# Fitting an antibody to a DUF1330 domain-containing protein

A proline, in a loop just beyond a helix, lies at the heart of this site on a DUF1330 domain-containing protein from Gammaproteobacteria. The binder is an antibody Fv. All structures and binding outcomes here are computed, not measured.

Target sequence: MSLMIALIRVNSLVDFESYRAKVPATLEPYGGEIKFRAKNITTLVDENELGGFSQIALLRFPSQDDMNDWYASDAYQNLTKLRTSAGSFTMLGFNSC

Starting design: VH: QVQLVQSGAEVKKPGASVKVSCKAFGYTFTDHVIHWVRQAPGQGLEWVGWIILFDDPKNYAQKFQGRVTMTRDTSISTAYMELSRLRSDDTAVYYCARQSLDEWRWWIWGQGTMVTVSS VL: DIQMTQSPSSVSASVGDRVTIACRASESHESYVNWYQQRPGKAPQLLIYAEDDLASGVPSRFSGSGSGTDFTLTINSLQPEDFATYYCQQRVRHRYTFGGGTKLEIK

Numbering runs sequentially along each chain. Binder residues are marked heavy or light; all others belong to the target. Initially, both chains close around the proline, Pro29, while heavy His35 hydrogen-bonds to Glu28. Each variant is made from, and compared with, the best design so far, called the parent.

## 1. Heavy Pro57Glu + light Arg91Ser

Problem: What follows from heavy Pro57Glu + light Arg91Ser, in CDR-H2 and CDR-L3?

Solution: Predicted affinity is far lower, and no reliable pose emerges. In the parent, heavy Pro57 rests against Asp74 and Ala75, while light Arg91 hydrogen-bonds to the Pro29 backbone and pairs with Asp66. Adding negative charge and removing positive charge near aspartates could both hurt.

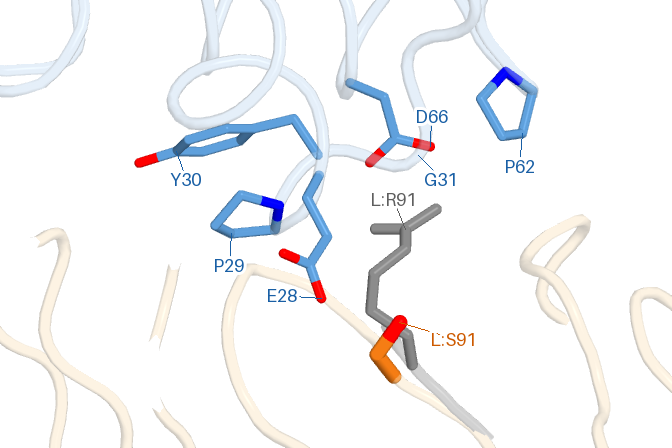
Light Arg91Ser is overlaid on the parent's pose, with the old side chain gray, the new one orange, and target residues, including Pro29 and Asp66, blue. Only one of the repeated predictions is pictured each time, with dashes for its possible hydrogen bonds; the text follows the consensus of the predictions, so the two can differ.

## 2. Light Tyr32Arg + light Arg93Gly

Problem: How does light Tyr32Arg + light Arg93Gly, in CDR-L1 and CDR-L3, fare?

Solution: It ranks far lower and cannot be placed confidently. The swaps remove light Tyr32's hydrogen bond to Arg60 and light Arg93's salt bridge with Asp69. This particular parent may not tolerate losing both, but neither swap can be blamed alone.

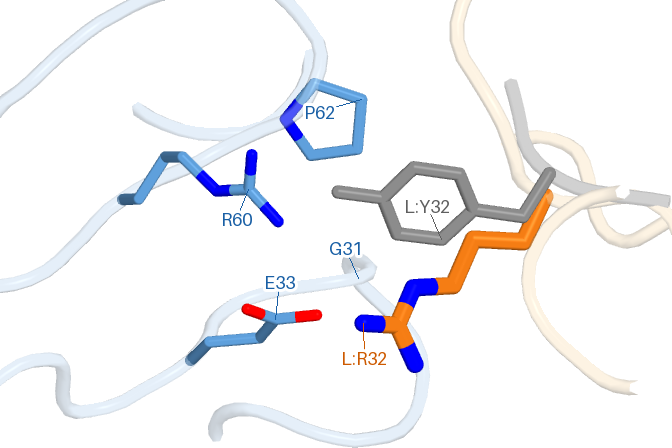
Light Tyr32Arg is overlaid on the parent's pose beside target Arg60 and Pro62.

## 3. Light Ser31Asn + light Tyr32Arg + light His94Gly

Problem: What does light Ser31Asn + light Tyr32Arg + light His94Gly do in those same loops?

Solution: The predicted effect is positive, and this variant becomes the parent. Light Gly94 trades histidine's packing against Pro29 and Tyr30 for a backbone-to-backbone hydrogen bond with Pro29, which light Tyr96 now also contacts. Glycine may let the loop settle closer, though its share is not isolated. Light Arg32 keeps Pro62 but loses the Arg60 bond, light Asn31 makes no lasting contact, and light Arg91's salt bridge lapses.

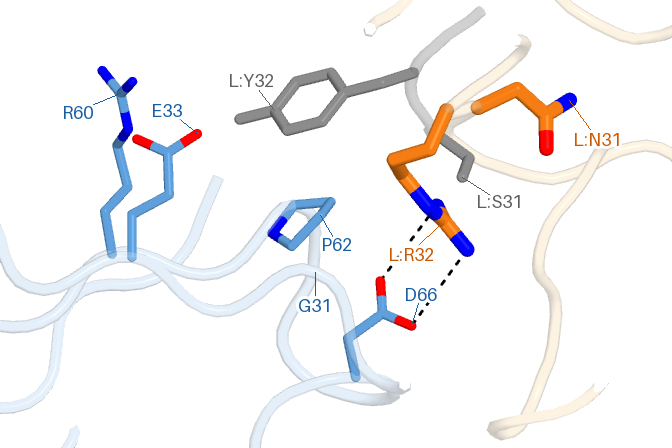
Light Tyr32Arg + light Ser31Asn appears with target Arg60, Pro62 and Asp66.

## 4. Light Glu51Ala + light Arg91Ser

Problem: Where does light Glu51Ala + light Arg91Ser, in CDR-L2 and CDR-L3, rank?

Solution: It ranks far lower, without a dependable pose. Light Glu51 has no stable target contact, whereas light Arg91 lies against Pro29. Shortening the arginine is the likelier cause, even with its salt bridge already absent.

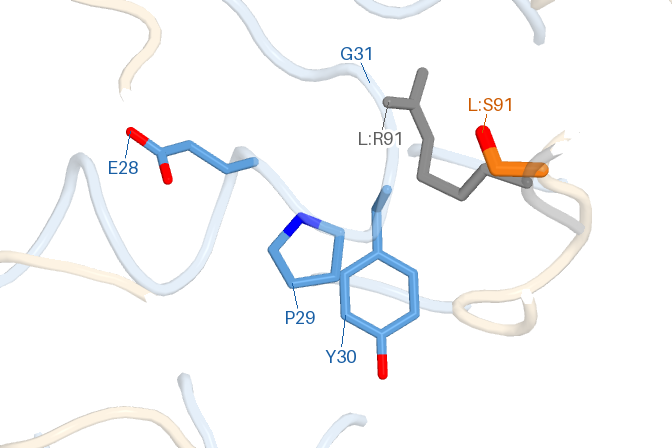
Light Arg91Ser appears with target Pro29, Tyr30 and Gly31.

## 5. Heavy Val33Leu + heavy Ile52Phe + light Arg93Tyr

Problem: What comes of heavy Val33Leu + heavy Ile52Phe + light Arg93Tyr?

Solution: The calculation strongly disfavors it and finds no convincing pose. Heavy Val33, in CDR-H1, fits against Ala25 and Glu28, and heavy Ile52, in CDR-H2, against Thr26 and Ala75. Larger side chains may crowd these helical surfaces. The parent's light Arg93 only grazes the target.

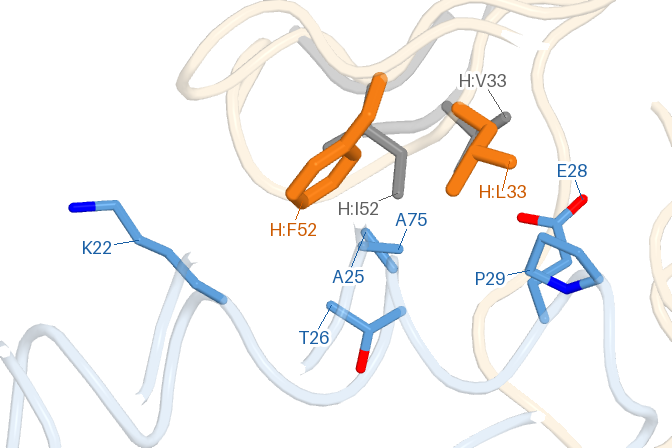
Heavy Ile52Phe + heavy Val33Leu is overlaid on the parent's pose near target Ala25, Thr26 and Ala75.

## 6. Heavy Pro57Val + light Arg93Gly

Problem: What is the effect of heavy Pro57Val + light Arg93Gly?

Solution: Predicted affinity is higher, so both swaps carry forward. Heavy Val57 covers Asp74 and Ala75 as proline does, and light Gly93 still skims Tyr30 and Asp69. Elsewhere, heavy Val33 regains contact with Pro29, while light Arg91 exchanges Pro29 packing for its Asp66 salt bridge. Freer backbones may permit this adjustment. Both swaps from variant 2 are now in the parent, so context matters.

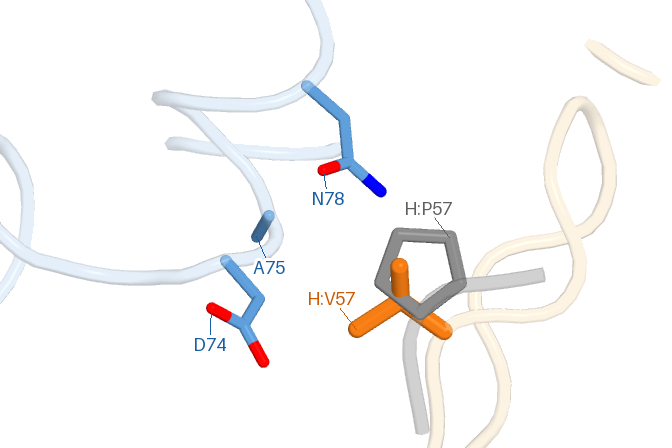
Heavy Pro57Val appears with target Asp74, Ala75 and Asn78.

## 7. Heavy Trp107Tyr + light Arg91Asn

Problem: How does heavy Trp107Tyr + light Arg91Asn, in CDR-H3 and CDR-L3, compare?

Solution: The predicted effect is strongly negative, leaving the pose uncertain. Heavy Trp107 only brushes Glu28, but light Arg91 leans on Tyr30 and pairs with Asp66. A short, neutral asparagine probably cannot do both jobs.

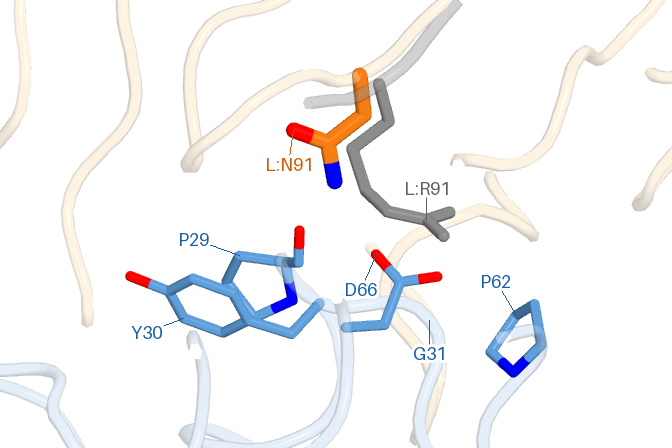
Light Arg91Asn is overlaid on the parent's pose beside target Tyr30 and Asp66.

## 8. Light Arg32His + light Tyr96Phe

Problem: What happens with light Arg32His + light Tyr96Phe, in CDR-L1 and CDR-L3?

Solution: The variant ranks lower. Light His32 preserves arginine's packing on Pro62 and its hydrogen bond to that backbone. Light Phe96 still touches Pro29 but lacks the hydroxyl that bonds to its backbone, which is the most plausible cost.

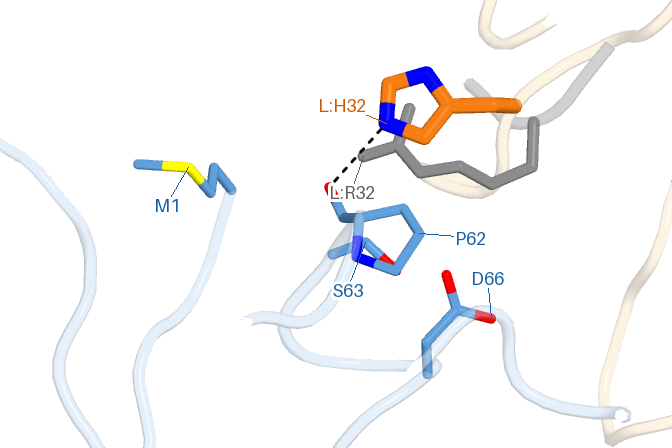
Light Arg32His appears with target Pro62, Ser63 and Asp66.

## 9. Heavy Ile52Tyr + light Arg32Val

Problem: How does the calculation treat heavy Ile52Tyr + light Arg32Val?

Solution: It is strongly disfavored, with no trustworthy pose. Heavy Ile52 sits against Ala25 and Ala75, where a ring may not fit. Valine also lacks the reach and polar groups of light Arg32, which hydrogen-bonds to the Pro62 backbone.

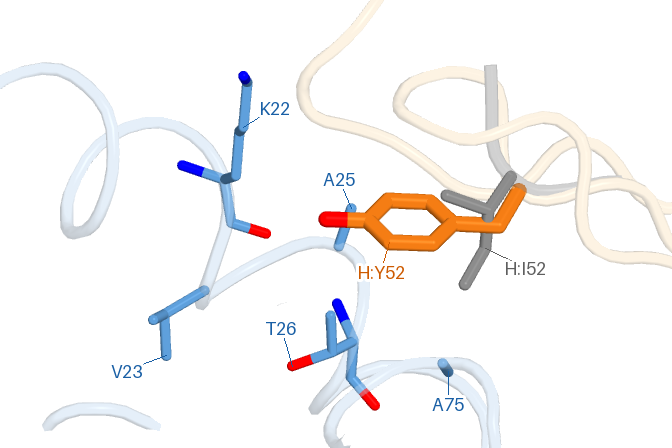
Heavy Ile52Tyr is overlaid on the parent's pose near target Ala25 and Ala75.

## 10. Heavy Val57Tyr + light Asn31Tyr + light Arg91Tyr

Problem: What do three tyrosines, heavy Val57Tyr + light Asn31Tyr + light Arg91Tyr, do?

Solution: Predicted affinity is much lower, and the pose is unresolved. Tyrosine cannot reproduce light Arg91's salt bridge with Asp66. Bulk could also matter at heavy 57, against Asp74 and Ala75, or at light 31, near Ser63.

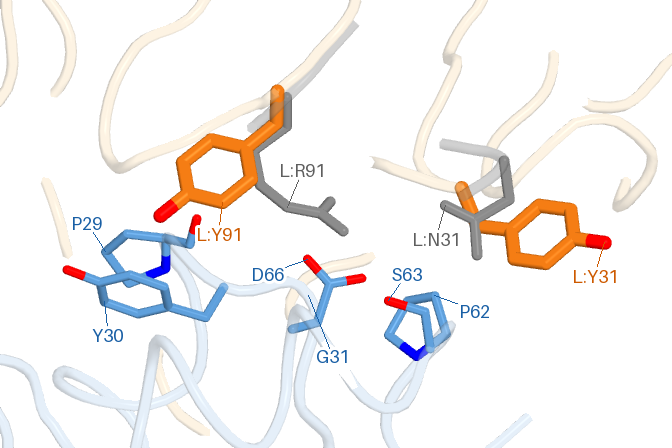
Light Arg91Tyr + light Asn31Tyr is overlaid on the parent's pose near target Tyr30, Ser63 and Asp66.

## 11. Heavy Val57Phe + light Asn31Gln

Problem: Where does heavy Val57Phe + light Asn31Gln stand?

Solution: It ranks far lower. Heavy Phe57 adds contact with Asn78, and light Gln31, replacing a marginal contact, meets Asp65 and Asp66 and hydrogen-bonds to Asp69. However, heavy Ile52 loses its packing on Ala75, as does light Arg32 on Pro62. The longer side chains may gain their contacts by displacing neighbors.

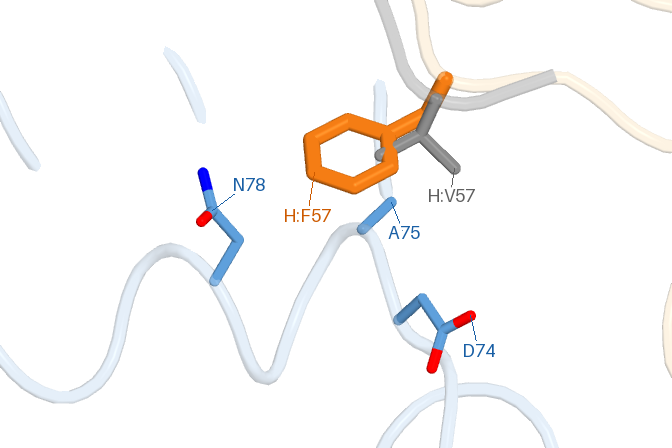
Heavy Val57Phe appears with target Asp74, Ala75 and Asn78.

## 12. Heavy Val33Leu + heavy Phe54Trp + light Arg32Val

Problem: What results from heavy Val33Leu + heavy Phe54Trp + light Arg32Val?

Solution: The predicted effect is large and negative, with no credible pose. Heavy Phe54, in CDR-H2, nestles against Lys22, Ala25 and Leu79, and heavy Val33 shares Ala25. Enlarging both may overfill this patch, while light Val32 probably forfeits the bond to Pro62.

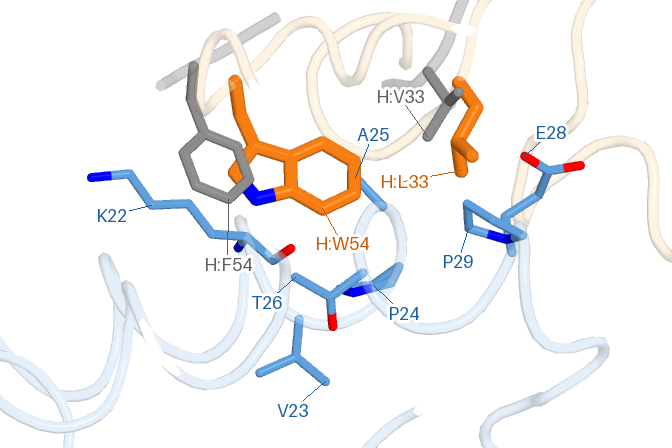
Heavy Phe54Trp + heavy Val33Leu is overlaid on the parent's pose near target Lys22, Ala25 and Glu28.

## 13. Heavy Ile52Tyr + heavy Phe54His + light Glu30Leu

Problem: How does heavy Ile52Tyr + heavy Phe54His + light Glu30Leu perform?

Solution: It ranks far lower and finds no secure placement. The heavy swaps bring polar rings to a largely nonpolar patch of Ala25, Ala75 and Leu79. That may outweigh any relief from removing light Glu30's negative charge beside Asp65.

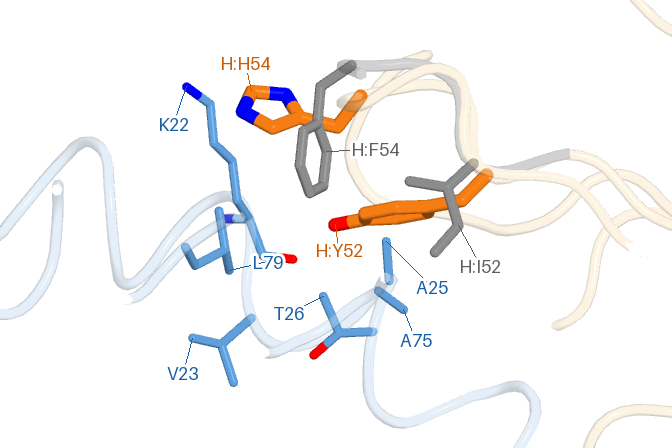
Heavy Phe54His + heavy Ile52Tyr is overlaid on the parent's pose near target Ala25, Ala75 and Leu79.

## 14. Light Glu30Ser + light Val92Lys

Problem: What follows from light Glu30Ser + light Val92Lys, in CDR-L1 and CDR-L3?

Solution: The calculation favors it, making it the new parent. Light Ser30 replaces a like charge beside Asp65 with hydrogen bonds to that residue's side chain and backbone. Light Lys92 forms a salt bridge with Asp65, where valine has no lasting contact. Both swaps appear to suit the aspartate, and their contributions cannot be separated.

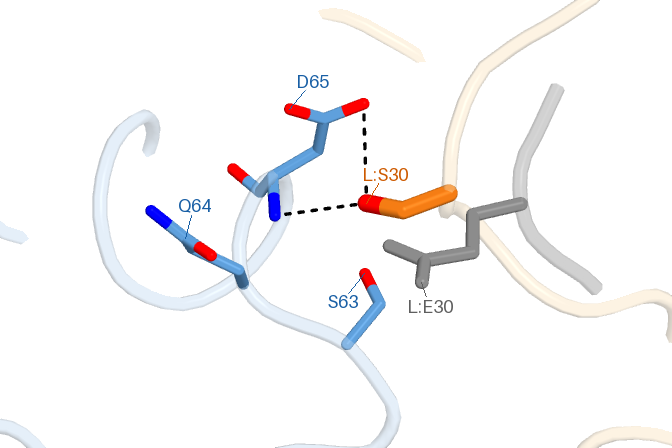
Light Glu30Ser appears with target Ser63, Gln64 and Asp65.

## 15. Light Ser30Arg + light Arg91Lys + light Gly94Gln

Problem: What does light Ser30Arg + light Arg91Lys + light Gly94Gln bring?

Solution: Predicted affinity is far lower, with no reliable pose. Lysine keeps light Arg91's charge but may miss its hydrogen bond to the Tyr30 backbone. Light Arg30 may be too long to copy serine's bonds to Asp65, and light Gln94 could crowd Pro29 and Tyr30.

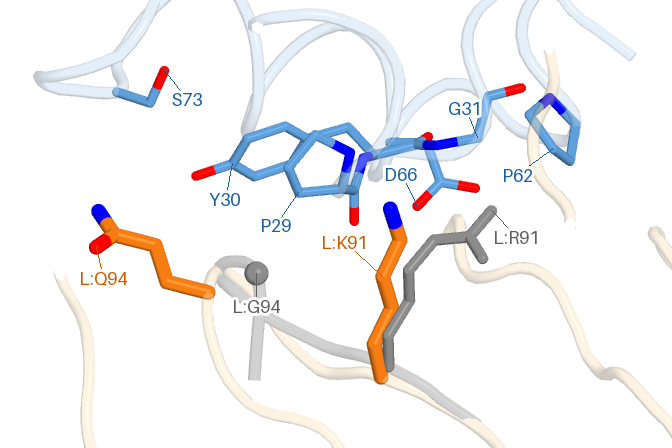
Light Arg91Lys + light Gly94Gln is overlaid on the parent's pose near target Pro29, Tyr30 and Asp66.

## 16. Heavy Trp50Phe + heavy Glu103Asn

Problem: How does heavy Trp50Phe + heavy Glu103Asn, in CDR-H2 and CDR-H3, fare?

Solution: The predicted effect is strongly negative. Heavy Phe50 retains tryptophan's contact with Pro29 but not Tyr30, and neither residue at heavy 103 steadily touches the target. Glu28's hydrogen bond shifts from heavy His35 to heavy His32, while heavy Val33 and heavy Ile52 lose Ala25. The larger ring may help seat the heavy chain.

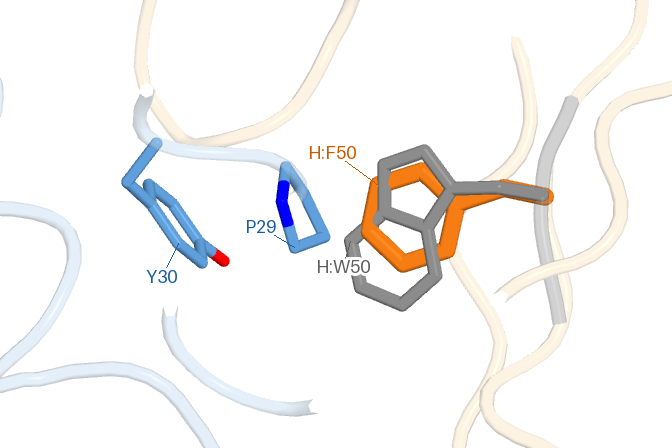
Heavy Trp50Phe appears with target Pro29 and Tyr30.

## What this target wants

Variant 14 is the best overall, ranking far higher than the start. It carries heavy Pro57Val and, on the light chain, Glu30Ser + Ser31Asn + Tyr32Arg + Val92Lys + Arg93Gly + His94Gly.

Final design: VH: QVQLVQSGAEVKKPGASVKVSCKAFGYTFTDHVIHWVRQAPGQGLEWVGWIILFDDVKNYAQKFQGRVTMTRDTSISTAYMELSRLRSDDTAVYYCARQSLDEWRWWIWGQGTMVTVSS VL: DIQMTQSPSSVSASVGDRVTIACRASESHSNRVNWYQQRPGKAPQLLIYAEDDLASGVPSRFSGSGSGTDFTLTINSLQPEDFATYYCQQRKGGRYTFGGGTKLEIK

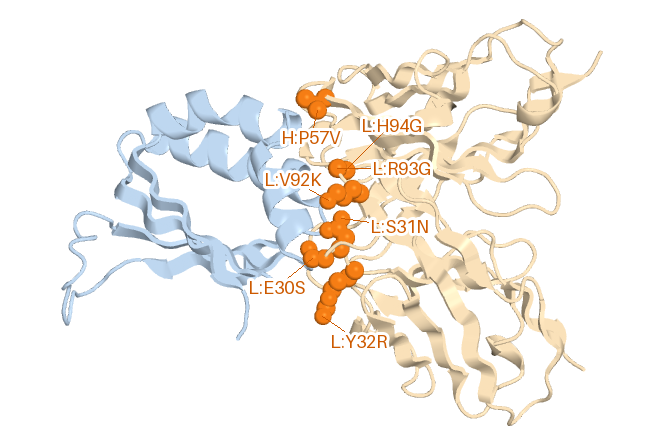
The final complex shows the target pale blue, the binder pale orange, and side chains that differ from the start as orange spheres.

Because swaps come in groups, preferences at single positions are inferences. Around target Glu28, Pro29 and Tyr30, the predictions favor a broad tryptophan ring at heavy 50, hydrogen bonding from heavy His35 and light Tyr96, and arginine at light 91, which also reaches Asp66. Every variant replacing that arginine ranks far lower.

Against Ala25, Ala75 and Leu79, they favor closely sized nonpolar side chains: valine at heavy 33 and 57, isoleucine at heavy 52, and phenylalanine at heavy 54. Near Asp65, they favor a small polar residue at light 30 with a positive one at light 92. Light Arg32 covers Pro62, and glycines suit light 93 and 94 in this setting.

The predictions argue against extra bulk on the nonpolar patch, a smaller ring at heavy 50, negative charge beside the aspartates, and giving up hydrogen bonds to the backbone of the Pro29 loop.